The target is a DUF1905 domain-containing protein.

Target sequence: MEHEFEFDAQLRLWDARKSDSWTFADLPTSVADEIADLAEGVARGFGSVRVEVTIGTSTWRTSIFPGATTYVLPVKAAVRRAQGVEAGDVARVRLGLVDV

Starting minibinder sequence: IKELKKELKKLQDEVKELMDIAGKIIRAKGGEIEDEDQQAPAVAAFFQLPRFWRELRRKSLKLYKEAKEVHRKIREKIARISELEKLIKELQ

Computed backbone of the complex, before any changes:
């Protein structure tokens, strides 16, 4: 990946649901600002950016979305189960931009 | 308890159907949803974005109105699901 970032992020629930499938990580704003600059001109519909994400031993492709203050990263249930993480935990995230 | 669990299952199925509808609207206007296990969290993320609603309205007033109605229904059903889960837990 030409553009890779590594950071800690706390996992949080989407407030309208208690299901594990609706868990997000908020990117640090400094990382989000860099990504917004790099993704200008290649961002997908509604401002989403395609990424490859690694948490522990899990690597998958998804999109991050421009939330109210920073990008939000959905963390799917399969990854959370494999890595033993849940909302409230801090996870070490490696994130690379795809097609940028 | 049996009746409550039956209503809970029905509501969960209805939410899944509404999430599928929202996913189709999002993809029709250029939003990206990677696969089915990402659909509900992706839909939830899009619904939280003022940019999503502004751009959807600009692209298609018809789809914007449909997405708003779907969003309202999802919120109502999730609220009822939460009530049922709490009640079932208290009765067990």
């Amino acid at each position: 990946m030409e553009h890779e970032f590594e950071f800690d992020a706390q996992l949080r629930l989407w407030d309208a649901r208690k299901s594990d499938s609706w868990t997000f990580a908020d990117l640090p704003t400094s990382v989000a600002d860099e990504i917004a600059d790099l993704a200008e001109g290649v961002a997908r519909g509604f401002g989403s950016v395609r990424v490859e994400v690694t948490i522990g031993t899990s690597t998958w492709r998804t999109s991050i979305f421009p939330g109210a203050t920073t990008y939000v990263l959905p963390v799917k249930a399969a990854v959370r189960r494999a890595q033993g993480v849940e909302a409230g935990d801090v996870a070490r995230v490696r994130l690379g931009l795809v097609d940028v | 308890i049996k009746e409550l669990k039956k209503e809970l299952k029905k509501l969960q199925d209805e939410v899944k159907e509404l999430m599928d509808i929202a996913g189709k609207i999002i993809r029709a206007k250029g939003g990206e949803i990677e696969d089915e296990d990402q659909q509900a969290p992706a839909v939830a993320a899009f619904f939280q974005l003022p940019r999503f609603w502004r751009e959807l309205r600009r692209k298609s007033l018809k789809l914007y109105k449909e997405a708003k109605e779907v969003h309202r229904k999802i919120r109502e059903k999730i609220a009822r699901i939460s009530e049922l889960e709490k009640l079932i837990k208290e009765l067990q």

All structures and outcomes here are computed, from evaluation of modelled binding interfaces, and none is measured.

The first design carries F52L in helix 3 of the binder, and the mutation is predicted to be deleterious. Binder F52 rests against F46, a loop residue of the target. With leucine there, the complex can no longer be modelled reliably. Leucine is still hydrophobic, so the loss suggests that the ring's size or flat shape matters. The starting sequence remains the working design.

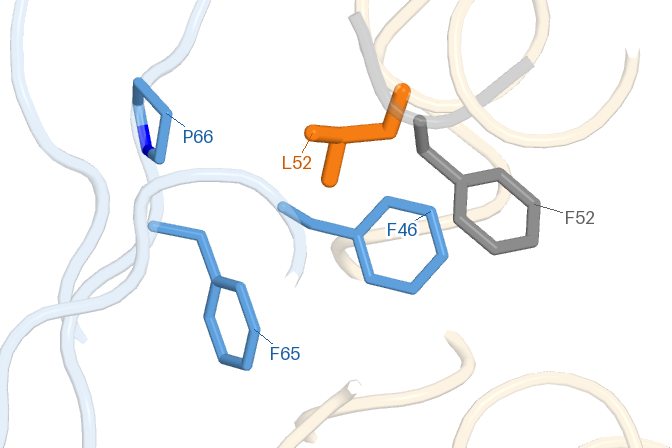
F52L near target F46, F65 and P66, with the old side chain in gray, the new one in orange and target residues in blue. Each close-up shows one of several predicted models, with close polar atoms joined by dashes; the text goes by what most predictions agree on, which may be fewer bonds.

Next come Q38W and Q48A, both in helix 2, and predicted affinity falls. Binder Q38 hydrogen-bonds to target T62 and touches target K76, while binder Q48 lies against target W14. Tryptophan replaces a flexible amide with a bulky ring, and alanine removes most of a side chain. Either could be responsible, and the variant has no trustworthy pose to help distinguish them.

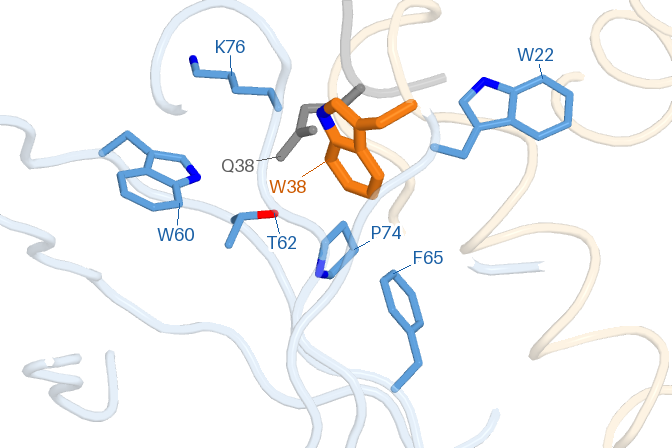
Q38W among target residues including T62, F65 and K76.

With I26M alone, in helix 1, predicted affinity also falls. The original isoleucine only grazes target F46, and the variant's placement is uncertain. Methionine is more flexible than the branched isoleucine, but so faint a contact does not explain the result.

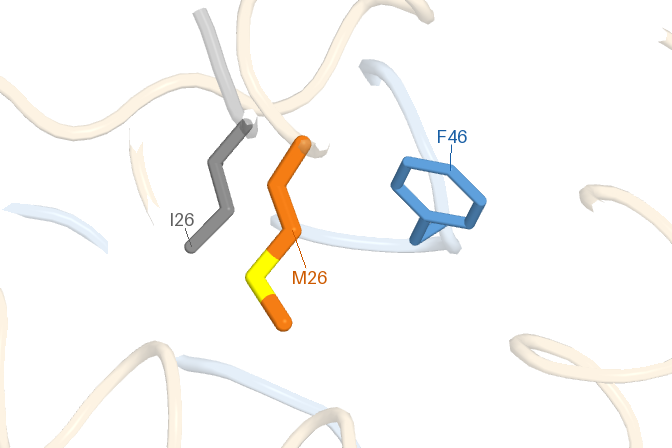
I26M beside target F46.

Combining K29F in helix 1 with D37W in helix 2 is predicted to be deleterious. Binder K29 leans on target F46, and binder D37 forms a salt bridge with target K76. Tryptophan cannot keep that charge pairing, and both new rings need room. No dependable complex emerges, so these remain possible causes.

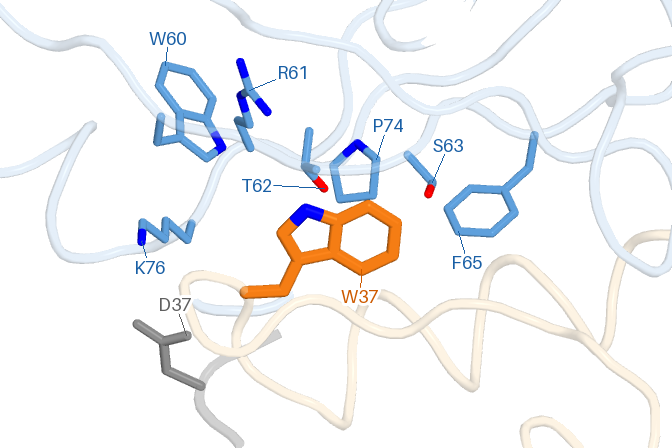
D37W, with the variant laid onto the earlier pose, near target residues including T62, P74 and K76.

The pair V15L and E55Y lowers predicted affinity. Binder V15, in helix 1, has no consistent target contact in the working design, whereas E55, in helix 3, lies against target F46. Tyrosine could in principle stack with that phenylalanine, but the prediction settles on no clear binding mode, and the two mutations' effects cannot be separated.

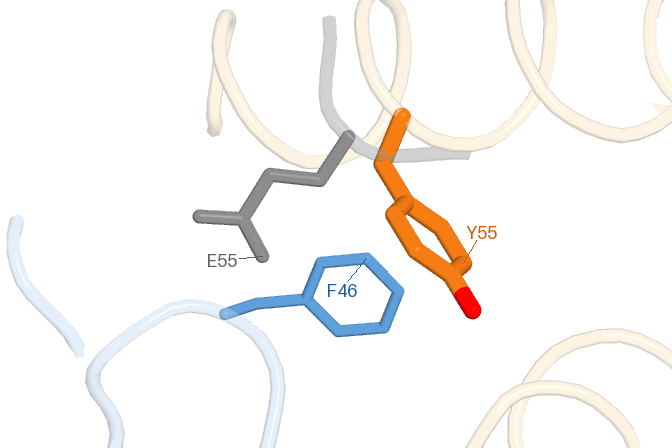
E55Y beside target F46.

When D37L accompanies F52V, predicted affinity falls sharply. Leucine removes the charge that pairs with target K76, and valine removes the ring that meets target F46. The binder cannot be placed with confidence. The drop is larger than for F52L, which could reflect the still smaller side chain at position 52, the missing salt bridge, or both.

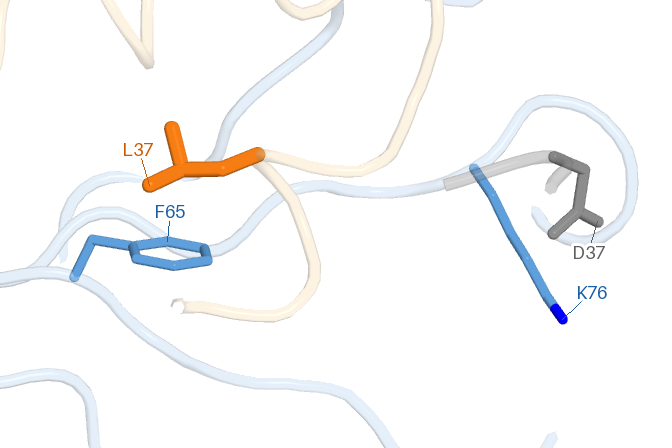
D37L, with the variant laid onto the earlier pose, near target F65 and K76.

A design with F52W and I78E is predicted to be deleterious. Binder I78, in helix 4, touches target W14 and W22, and a charged glutamate is probably a poor partner for those largely nonpolar rings. Tryptophan at binder position 52 keeps an aromatic group but enlarges it. Again there is no reliable pose, and neither mutation can be blamed alone.

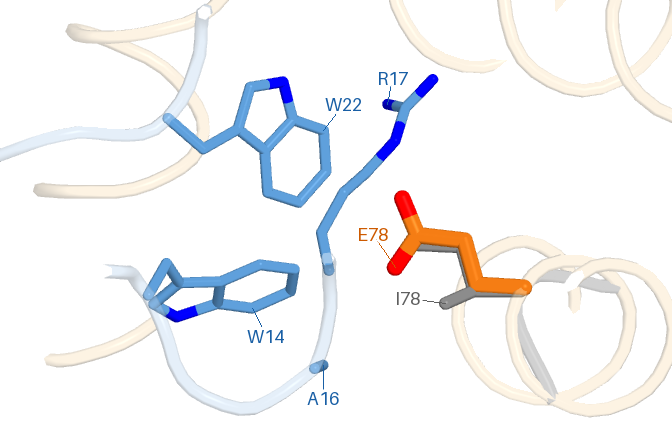
I78E, with the variant laid onto the earlier pose, near target W14, A16, R17 and W22.

E32D together with L56Y makes predicted affinity fall. Binder E32, in the loop after helix 1, lies along target R44 and forms a salt bridge with it. Aspartate keeps the charge but is one methylene shorter, so it may reach less well. Binder L56, in helix 3, only brushes target F46, and tyrosine adds bulk there. The modelled complex is too uncertain to confirm either explanation.

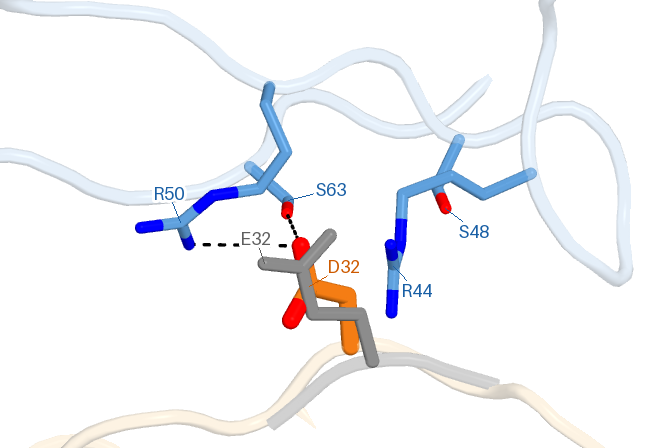
E32D near target R44, S48, R50 and S63.

The next design combines M19V in helix 1 with A44Y in helix 2, and predicted affinity rises greatly. Binder A44 touched only target W14. Tyrosine keeps that contact, extends to target F24 and V72, and hydrogen-bonds to target R12. A ring tipped with a hydroxyl seems well suited to a hydrophobic patch bordered by arginine. Binder V19 meets target W14 as well as W22, the methionine's former partner.

The binder also shifts, bringing its I26 against target F46 and its Q38 against target F65. Binder D37 still touches target K76 but loses the salt bridge, while binder Q48 and R51 leave target W14 and F46, respectively. The tyrosine's contacts are suggestive, but the gain belongs to the pair, and both mutations enter the working design.

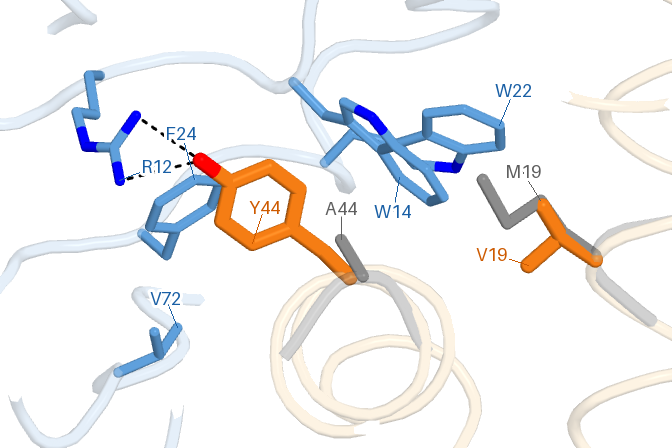
A44Y and M19V, with the old binder laid onto the new pose, near target R12, W14, W22, F24 and V72.

On this background, D13Q with Y44W is predicted to be strongly deleterious. The new tryptophan touches target W14 and W22, giving up the tyrosine's hydrogen bond to R12 and its contacts with F24 and V72. In helix 1, glutamine loses the salt bridge that binder D13 makes with target K18. The pose moves, and although binder G30 gains a backbone hydrogen bond to target G45, binder V15, V19 and I26 each lose hydrophobic contact. The larger ring may not fit the tyrosine's site, though the lost charge could contribute too.

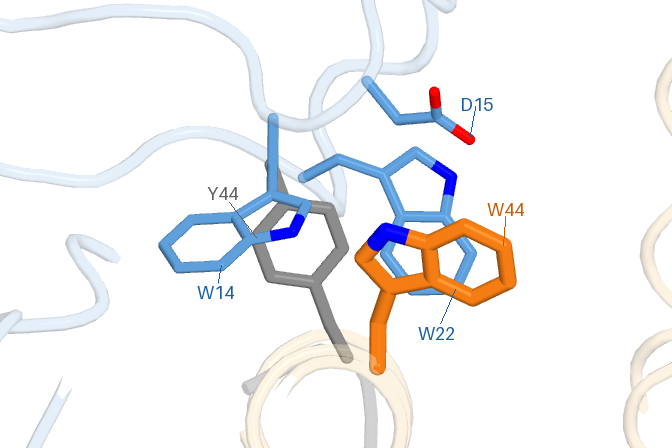
Y44W, with the old binder laid onto the new pose, near target W14, D15 and W22.

S82K, in helix 4, is predicted to be neutral. Serine has no steady partner on the target, whereas lysine forms a salt bridge with target D15. Such a pair may only repay the cost of displacing water and restraining a flexible side chain, so an added contact need not mean a gain. The working design keeps S82.

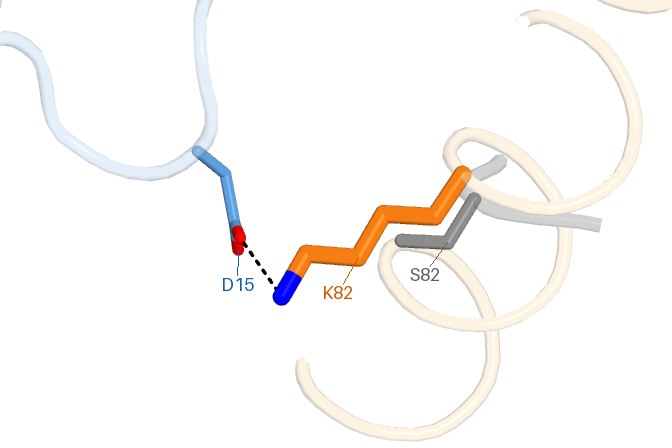
S82K beside target D15.

P41A, within helix 2, is predicted to be beneficial. Proline contacts target F24 and P74, and alanine keeps both while adding target F65. Nearby, binder A40 reaches target F24, binder Q48 hydrogen-bonds to the backbone of target A68, and binder L49 meets target G67. Binder Q38 and K59 lose contact with target P74 and F46, respectively. Proline lacks the amide hydrogen used in helical hydrogen bonding, whereas alanine favors helices, so the helix plausibly settles more evenly against the target. P41A joins the working design.

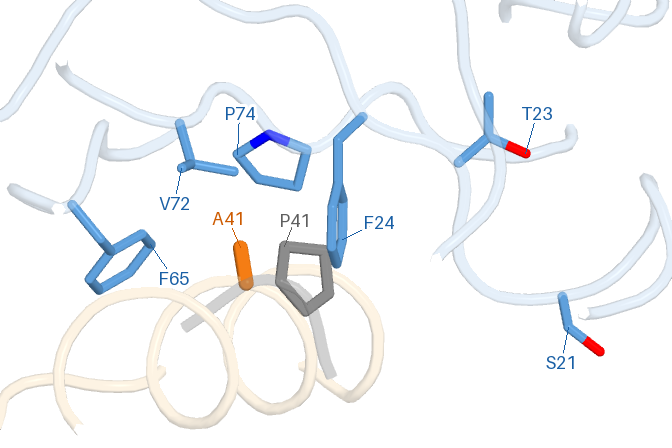
P41A among target residues including F24, F65 and P74.

Introducing K29R and Y44E lowers predicted affinity. Arginine touches target F46 just as lysine did. Glutamate at binder position 44 forms a salt bridge with target R12 and still meets target W14 and F24, but neither it nor binder A45 now reaches target V72. Binder V15 trades target W22 for W14, and binder E36 picks up W22. Charge pairing apparently does not replace the tyrosine's broad surface, although K29R may share the cost.

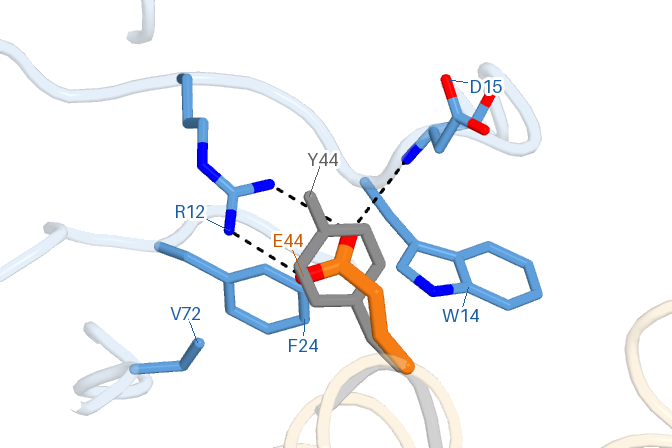
Y44E near target R12, W14, F24 and V72.

With E32L and Q38K, predicted affinity falls steeply. Leucine abandons the salt bridge to target R44 and only skims target F65. Lysine loses the glutamine's hydrogen bond to target T62 and its contact with F65, and instead lies against target K76, where like charges may repel. Binder A45 also parts from target V72. The polar interactions look valuable, but this design does not show which matters more.

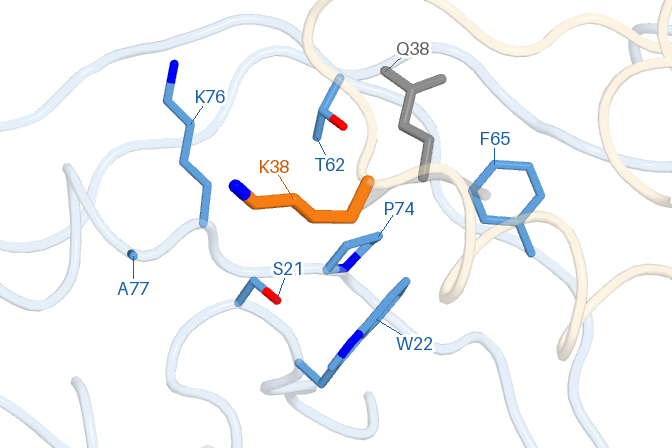
Q38K among target residues including T62, F65 and K76.

The binder mutations F46I and S82V are together predicted to be deleterious. The binder's own F46, in helix 2, spans target F46, F65 and P66. Isoleucine retains only target F46, and binder I26 loses its contact with that same residue. Binder position 82 stays marginal, with valine brushing target D15 and R17 where serine brushed D15. The lost ring is the likelier cause, though it is not tested alone.

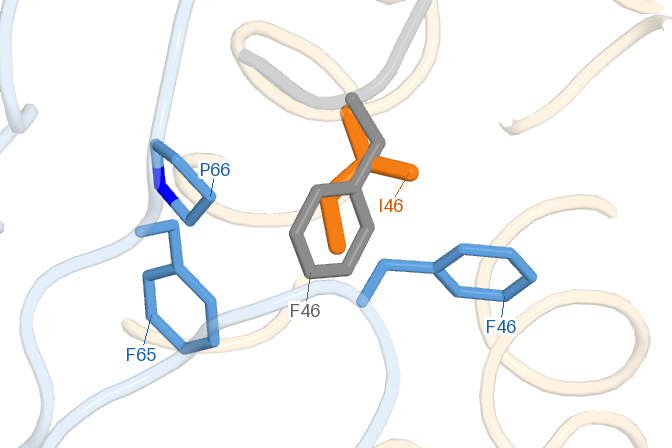
Binder F46I near target F46, F65 and P66.

I74Y, in helix 4, is predicted to be strongly deleterious. Isoleucine scarcely reaches target W14, and tyrosine makes only glancing contact with target W14 and A16. Yet the binder shifts: its V15 loses target W22 and its V19 loses target W14 and W22, while its I78 gains target R17. Extra bulk at the edge of an interface can apparently displace useful contacts elsewhere.

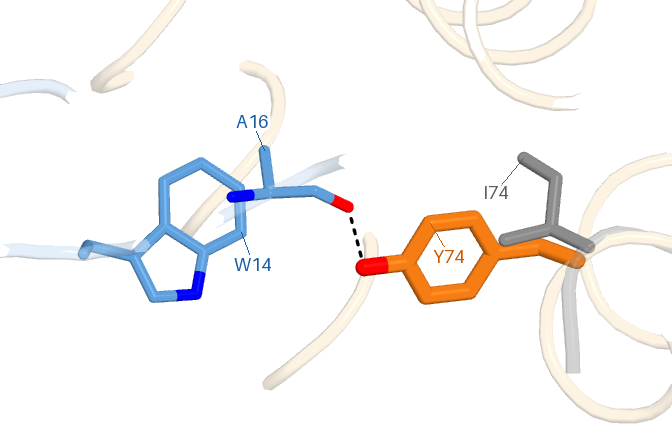
I74Y, with the old binder laid onto the new pose, near target W14 and A16.

The best design of the series is the working design carrying M19V, P41A and A44Y. Its predicted affinity is far above that of the start, and its interface is modelled with confidence.

Final sequence: IKELKKELKKLQDEVKELVDIAGKIIRAKGGEIEDEDQQAAAVYAFFQLPRFWRELRRKSLKLYKEAKEVHRKIREKIARISELEKLIKELQ

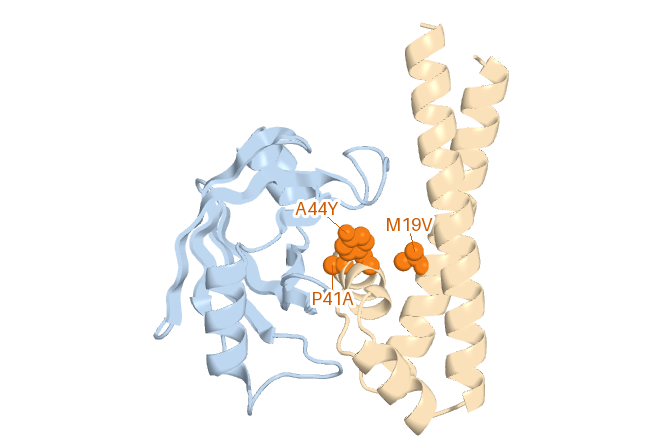
The whole final complex, with the target in pale blue, the binder in pale orange and side chains that differ from the start as orange spheres.

The predictions favor a binder whose helix 2 lies closely against the target's hydrophobic strand residues F24, F65, V72 and P74. On that helix, alanine is preferred to proline at position 41, with alanines at 40, 42 and 45 also in contact. The best designs have tyrosine at 44, covering target W14, F24 and V72 while hydrogen-bonding to R12, and phenylalanine at 46, bridging target F46, F65 and P66. Around this center, the models favor branched hydrophobic residues at binder positions 15, 19 and 78 for the target's W14 and W22 patch, and binder I26 and F52 against target F46. They also favor keeping binder E32 for target R44 and binder Q38 for target T62, while binder E34 pairs with target R50 but is never varied.

Single mutations argue against leucine at binder position 52, methionine at 26 and especially tyrosine at 74, and show no predicted gain from a salt bridge at 82. Paired mutations argue, less decisively, against tryptophan or glutamate at 44, isoleucine at 46, a charge at 78, and replacing the polar side chains at 32, 37 and 38.